Tuning a nanobody against a Bacteroidota thioredoxin

The target is a thioredoxin from Bacteroidota, a member of a family of small redox proteins. The site in question is mostly helical, with a few strand and loop residues alongside, and it mixes nonpolar side chains with polar and charged ones. All structures and binding effects here are computed predictions, and none has been measured.

Target sequence: MLLLFSTLNYQKMNLANKIESDQLTMINFHASCCGPCIAMKPHLDQTIANYGEAIHYERVDIDQNPGLAEIFEIRGVPTTMLFKKGQLKWRHSGVLSSQQLTEIVNENL

Starting nanobody: QLQLVESGGGLVQAGGSMRLSCAASRNILLYTFGWHRQAPGKQRELVAKIGLMRTDYADSVKGRFTISRDNTKNTVYLQMNSLKVEDTAVYYCAAYNGSVGEVYWGQGTQVTVSS

Co-folded model of the target and the binder:
């Protein structure tokens, strides 16, 4: 319990720092047994590879992080969110292609 | 470890306004906060709640109270307008760490509304 609590607090602090930074942060919420999440992962990988360190990226498993799912009001997966300077820039529930992901990232850089 | 300190309470006439502050000891972005109150002889009740995305209010304060947060100052506020004698209570700030079920409480600040 103590070790789990410390790990969750560290992950929460790291995520908060990324969200509040001047760089764009992409967060993808997924679950272990989620077919659409599996279908989306190659598109996420391709998009992230194109941007390297220009953006922050976090992938959050809602089964392992129910507190984060509640905080972000995640009602379904996959869900993708973009933050910059602590503000929500964009949110979508459902599968996105690499082209769709690239378009929305470029619009919010 | 998260420490909360309330301020802004005091005496106010009915119909008046007051703003409570809750200063947190570290970054508050991913915490949900609540203002609770406890009137003499009554159980503590949730008044307002604020998360990253939304706010919720008790029916008794809707339209009169506004909860807000300033993440750059690590501070949560409760703006109380059109105050009534029945709003008299000790007001407590609470922060919720939902994943592990921990709740962090402030020490409370007294609000007294005189007729």
């Amino acid at each position: 319990m103590l070790l789990l609590f410390s790990t969750l607090n560290y992950q929460k602090m790291n995520l908060a720092n990324k969200i509040e930074s001047d760089q764009l942060t992409m967060i993808n919420f997924h679950a272990s047994c989620c077919g659409p999440c599996i279908a989306m992962k190659p598109h996420l990988d391709q998009t992230i590879a194109n941007y390297g360190e220009a953006i922050h990226y976090e992938r959050v498993d809602i089964d392992q992080n129910p507190g984060l799912a509640e905080i972000f009001e995640i009602r379904g997966v996959p869900t993708t969110m973009l933050f910059k300077k602590g503000q929500l820039k964009w949110r979508h529930s459902g599968v996105l292609s690499s082209q769709q992901l690239t378009e929305i990232v470029n619009e919010n850089l | 470890q998260l420490q909360l300190v309330e301020s802004g309470g005091g005496l106010v006439q009915a119909g008046g306004s007051m703003r409570l502050s809750c200063a947190a000891s570290r970054n508050i972005l991913l915490y949900t906060f609540g203002w609770h109150r406890q009137a003499p002889g009554k159980q503590r009740e949730l008044v307002a709640k604020i998360g990253l995305m939304r706010t919720d209010y008790a029916d008794s304060v809707k339209g009169r109270f506004t909860i807000s947060r300033d993440n750059t100052k690590n501070t949560v506020y409760l703006q109380m307008n059109s105050l009534k004698v029945e709003d008299t209570a000790v007001y407590y700030c609470a922060a919720y760490n939902g994943s592990v079920g921990e709740v962090y409480w402030g020490q409370g600040t007294q609000v007294t509304v005189s007729s």

Residues are numbered sequentially along each chain, with no antibody numbering scheme. In the starting model, the nanobody's CDR1 lies against the target helix carrying K12, A16 and E20, CDR2 sits near target I71, F72 and E73, and CDR3 reaches target F5, N9 and K12. Each candidate makes one substitution in the best nanobody so far, called the template, and is compared with it.

The first candidate, L52I in CDR2, is predicted to weaken binding. Leucine rests against target I71 and F72, whereas the isoleucine version cannot be placed reliably. Since the two are the same size, the position may be sensitive to where the side chain branches.

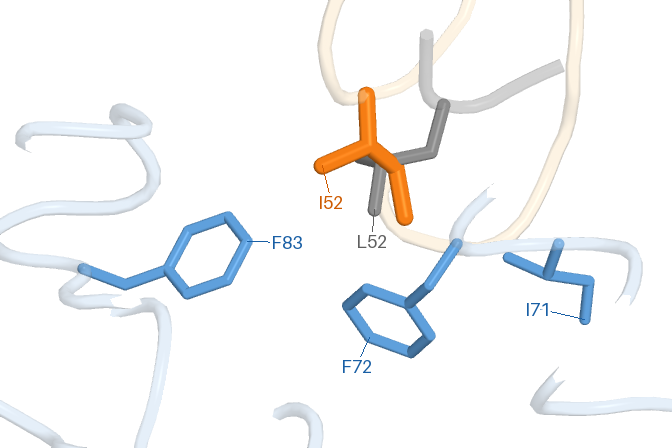
L52I beside target I71, F72 and F83, with the old side chain in gray, the new one in orange and target residues in blue. Here and below, any dashes link polar atoms that lie close in one sampled model; a bond that most other predictions lack is treated as absent in the text.

E102D, in CDR3, leaves predicted affinity about the same. Neither glutamate nor the shorter aspartate keeps a lasting contact with the target, which probably explains the indifference. The starting design remains the template.

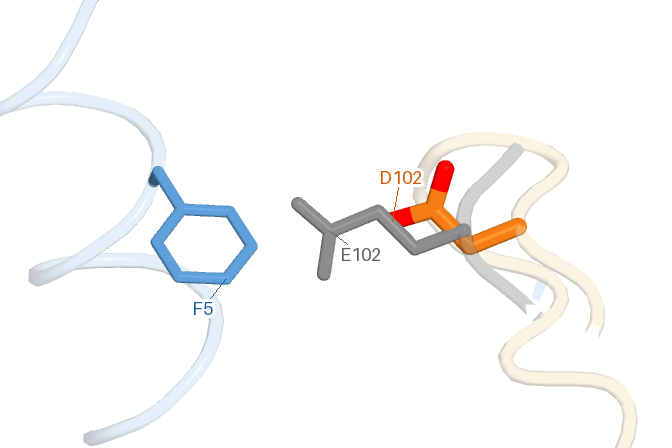
E102D shown with target F5.

With S99V, also in CDR3, predicted affinity is higher. Serine only grazes target L8, G67 and L68, while valine settles against L8, K12 and L68. Nearby, binder V100 gains contact with target N9, and binder N97 trades a hydrogen bond to target K12 for packing, though binder M53 loses target L88. A small nonpolar side chain likely suits the two target leucines better than a hydroxyl does. This candidate becomes the template.

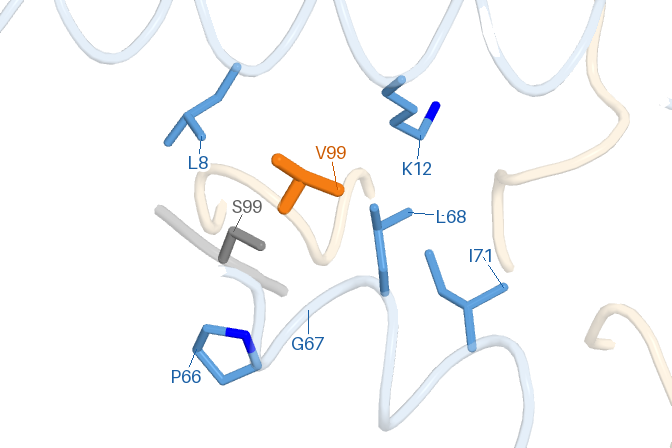
S99V among target L8, K12, G67, L68 and I71.

L30D in CDR1 is predicted to weaken binding sharply. Leucine spans target K12, L15, A16, I71 and F72, and also makes a backbone hydrogen bond with K12. Aspartate yields no dependable model of the complex. Burying a charge in this largely oily patch would mean stripping away its water, a likely reason for the loss.

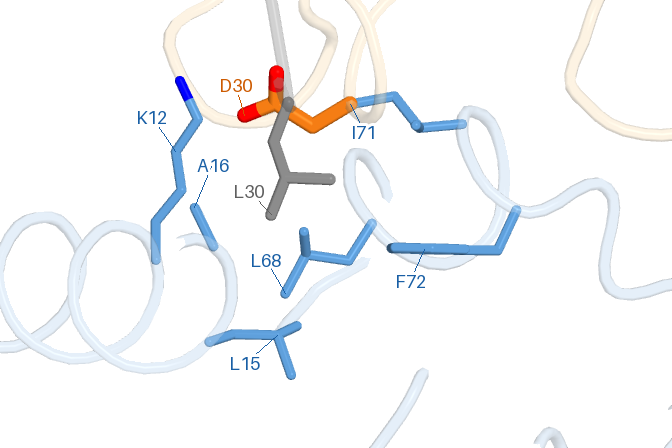
L30D among target K12, L15, A16, I71 and F72.

Predicted affinity is lower for G98T in CDR3. Glycine hardly meets target G67, while threonine hydrogen-bonds to that residue's backbone and leans on target E70, and binder L52 picks up target F83. These added contacts do not explain the result. One possibility is that the loop needs glycine's backbone freedom.

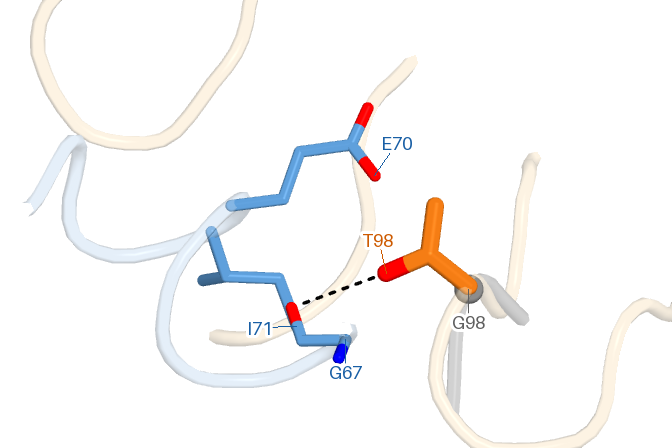
G98T beside target G67, E70 and I71.

The next candidate, L52H, has much lower predicted affinity. Leucine's fit against target I71 and F72 gives way to an uncertain placement. Histidine's polar ring probably matches those nonpolar neighbors poorly, and together with the isoleucine result, this suggests that both shape and chemistry matter here.

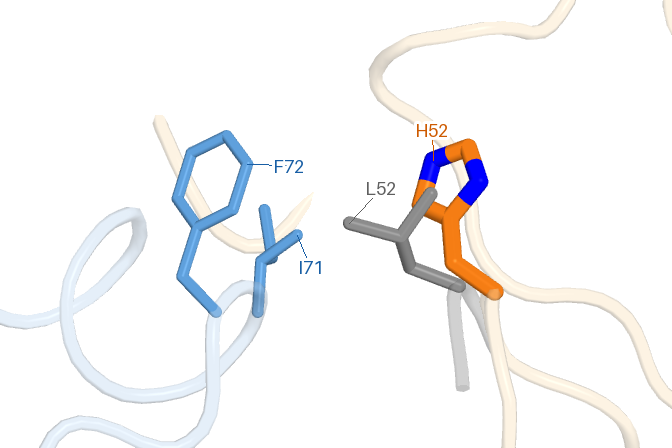
L52H laid onto the earlier design's pose, beside target I71 and F72.

In CDR1, L29Y is predicted to weaken binding greatly. Leucine lies along target A16, I19 and E20, but the tyrosine model is too uncertain for its contacts to be read. The larger, stiffer ring may not fit the same stretch of helix.

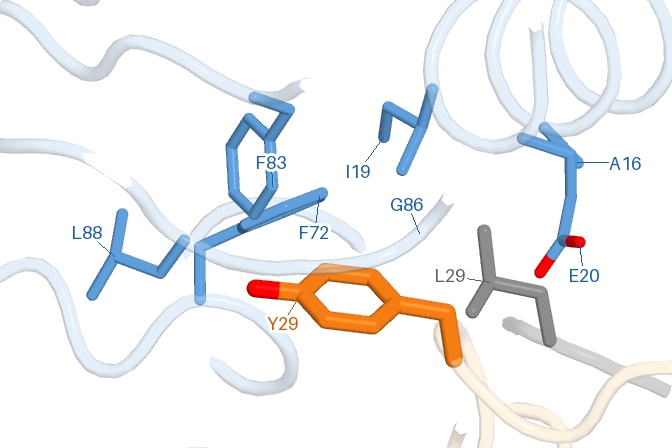
L29Y with target A16, I19, E20, F83 and G86.

V100W in CDR3 gives far lower predicted affinity. Valine touches target F5 and N9, and with tryptophan no convincing arrangement emerges. An aromatic neighbor such as F5 can be a good partner for tryptophan, but there may be too little room here.

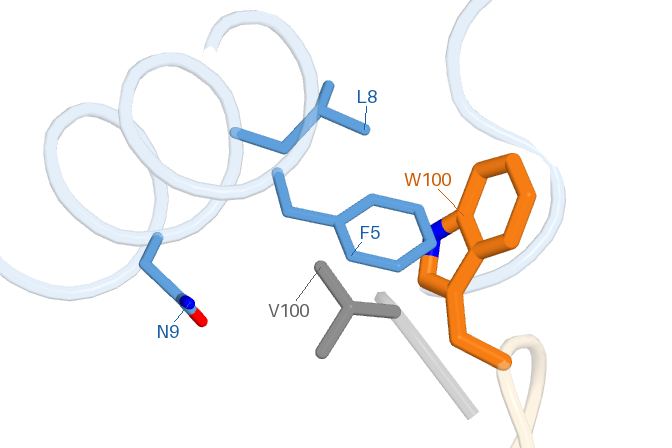
V100W laid onto the earlier design's pose, near target F5, L8 and N9.

For L29D, the prediction is much weaker binding. The aspartate variant has no trustworthy pose, so the reasoning rests on leucine's contacts. Aspartate would offer little nonpolar surface to target A16 and I19, and would bring a negative charge close to target E20.

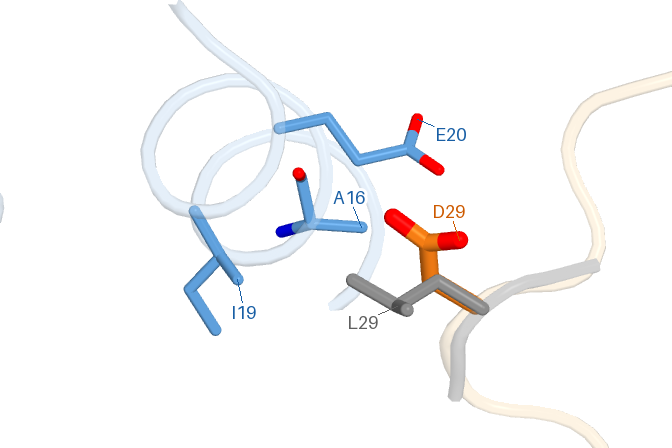
L29D laid onto the earlier design's pose, beside target A16, I19 and E20.

Y31R, another CDR1 substitution, is predicted to weaken binding severely. Tyrosine only brushes target K12, so there is little direct contact to lose, yet the arginine variant cannot be positioned with confidence. Repulsion between arginine and that lysine is a plausible cause.

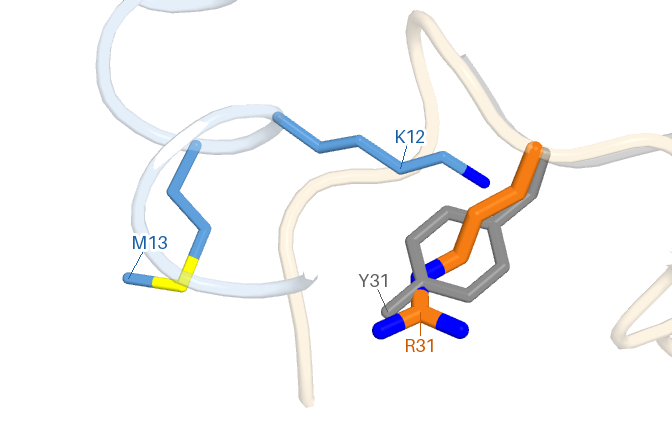
Y31R near target K12 and M13.

With V100K, predicted affinity is far lower. Valine's contacts with target F5 and N9 have no reliable counterpart in the lysine model. Lysine and tryptophan differ chemically but are both larger than valine, which suggests that this spot prefers something compact.

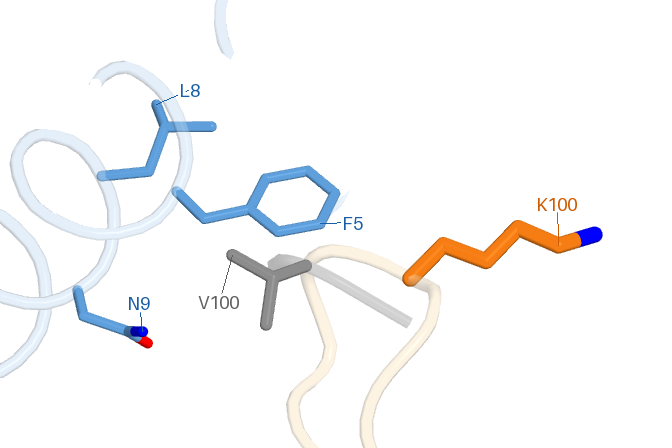
V100K laid onto the earlier design's pose, near target F5, L8 and N9.

M53F in CDR2 is predicted to strengthen binding. In the template, methionine contacts target F72 and E73. Phenylalanine keeps both and extends to the target's strand residues M81 and L88. Its broad, rigid ring probably fills this nonpolar patch better than a flexible chain does. The substitution joins S99V in the template.

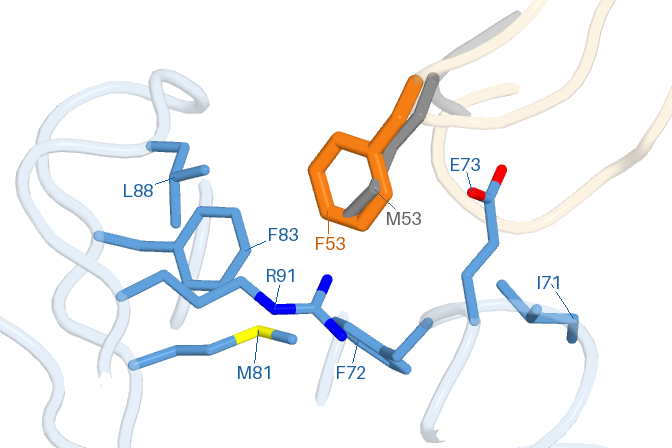
M53F among target F72, E73, M81, F83 and L88.

Tried on this updated template, L29Y gives much lower predicted affinity. This time the contacts can be read: tyrosine retains target I19 and E20, loses A16, and reaches G86, hydrogen-bonding to its backbone. The new bond apparently cannot make up for leucine's fit against the helix.

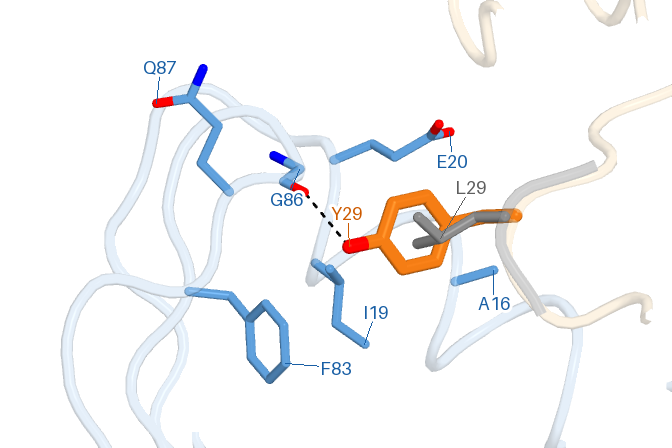
L29Y with target A16, I19, E20, G86 and Q87.

R54K in CDR2 makes no appreciable difference to predicted binding. Arginine and lysine each lie against target E73 and form a salt bridge with it, and each sits near the like charge of target R75. Either positive side chain seems to serve, and the template keeps arginine.

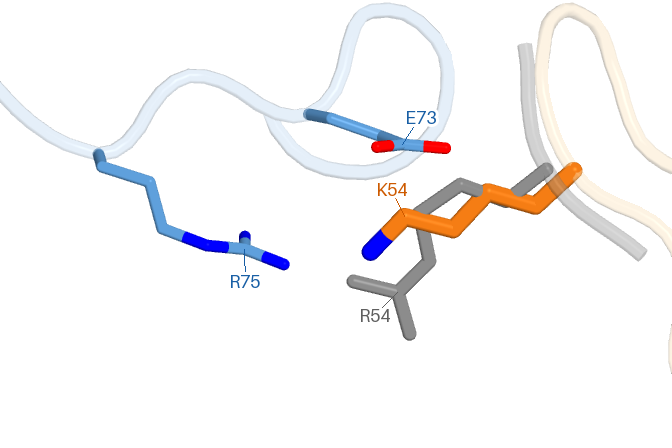
R54K beside target E73 and R75.

Predicted affinity is higher with Y31D. Tyrosine's glancing contact with target K12 becomes a salt bridge, and the contrast with arginine points to charge as the reason. The surroundings shift too: binder N97 gains a backbone hydrogen bond with K12 as binder L30 loses its own, and the positive binder R26 ends up near that lysine. Binder V99 adds target G67, while binder R54 stops packing against target E73 but keeps its salt bridge. Y31D is carried forward.

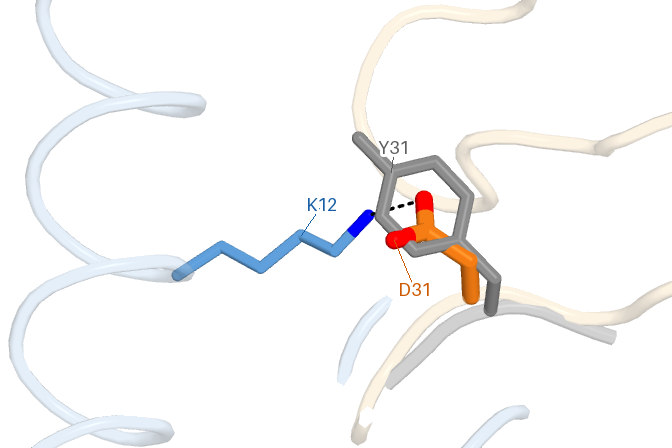
Y31D beside target K12.

F53V is predicted to weaken binding. In the current template, phenylalanine covers target F72, E73, M81, F83 and L88, whereas valine reaches only F72 and E73. Binder R54 regains its packing against E73, evidently without making up the loss. Position 53 appears to need reach as well as nonpolar character, and phenylalanine stays.

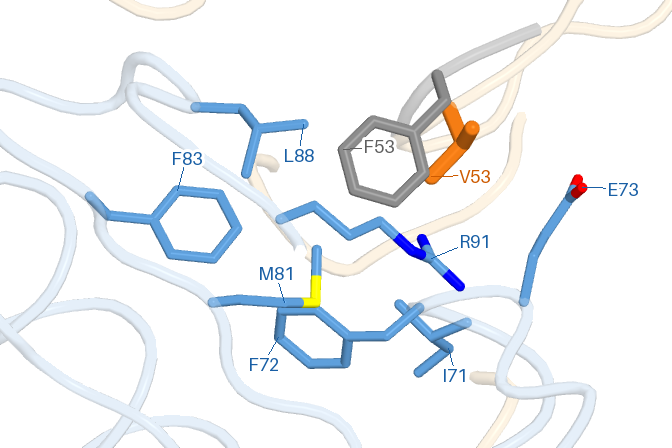
F53V among target F72, E73, M81, F83 and L88.

In CDR3, N97D leaves predicted affinity essentially unchanged. Asparagine hydrogen-bonds to target N9 and has a backbone hydrogen bond with target K12, while aspartate instead rests against K12 and forms a salt bridge. Binder N27 also loses target M13, and binder V99 loses target G67. The gains and losses seem to cancel, and the template retains asparagine.

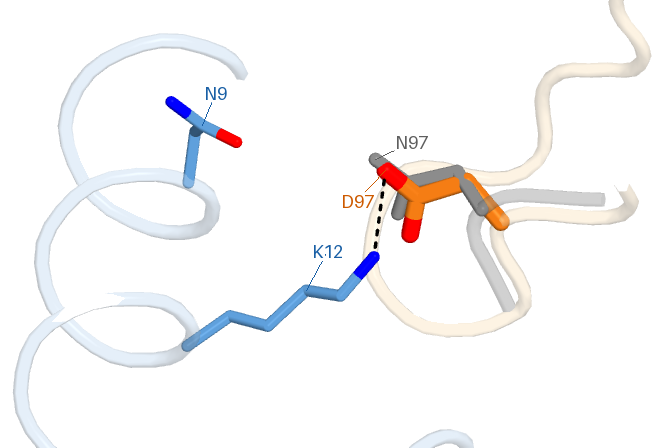
N97D beside target N9 and K12.

For V99M, predicted affinity is lower. Methionine keeps valine's contacts with target L8, K12, G67 and L68 and adds I71. Elsewhere, binder R54 regains packing against target E73, but binder L52 loses target I71 and binder F53 loses target F83. The longer side chain may gain its extra contact at the expense of CDR2's fit, and it is not kept.

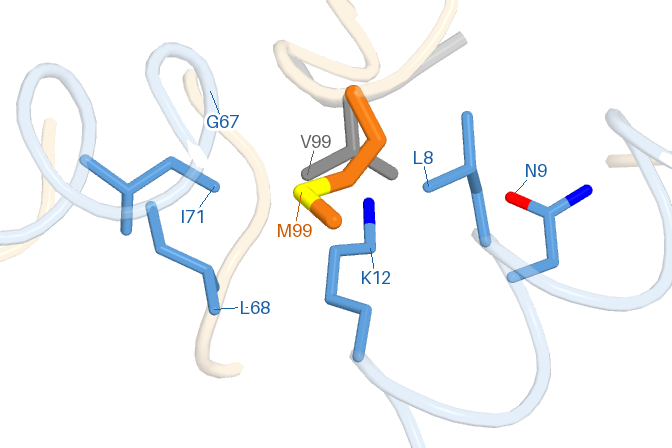
V99M among target L8, K12, G67, L68 and I71.

The best design in the series is Y31D+M53F+S99V. Its interface is modelled with confidence, and its predicted affinity is far higher than that of the starting nanobody.

Final nanobody: QLQLVESGGGLVQAGGSMRLSCAASRNILLDTFGWHRQAPGKQRELVAKIGLFRTDYADSVKGRFTISRDNTKNTVYLQMNSLKVEDTAVYYCAAYNGVVGEVYWGQGTQVTVSS

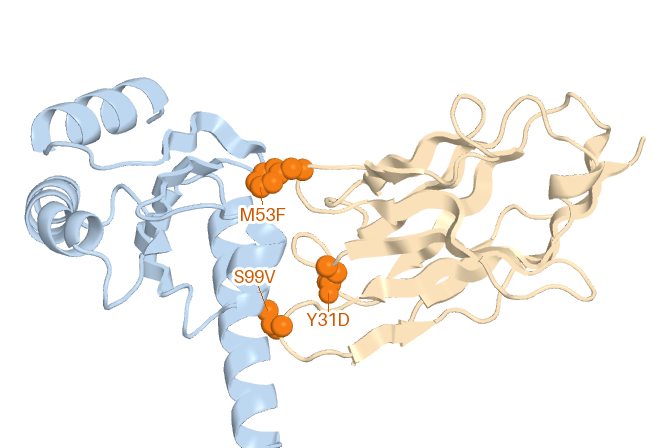
The whole final complex, with the target in pale blue, the binder in pale orange and the side chains of Y31D+M53F+S99V as orange spheres.

Against this target, the predictions favor nonpolar side chains of the right size at each point of contact. Binder leucines at 29, 30 and 52 cover the surface formed by target A16, I19, I71 and F72. Position 53 does best with phenylalanine, which reaches target M81, F83 and L88. In CDR3, compact valines are preferred at 99, against target L8 and L68, and at 100, against target F5.

Around that core, the predictions favor complementary charge, most clearly aspartate at binder position 31 facing target K12. Arginine and lysine do about equally well at 54 opposite target E73, as do asparagine and aspartate at 97. The things to avoid are charges at 29, 30 or 100, arginine at 31, large rings at 29 or 100, isoleucine or histidine at 52, and a short side chain at 53. Extra contacts alone are a poor guide, since threonine at 98 and methionine at 99 both touch more of the target and both lower predicted affinity.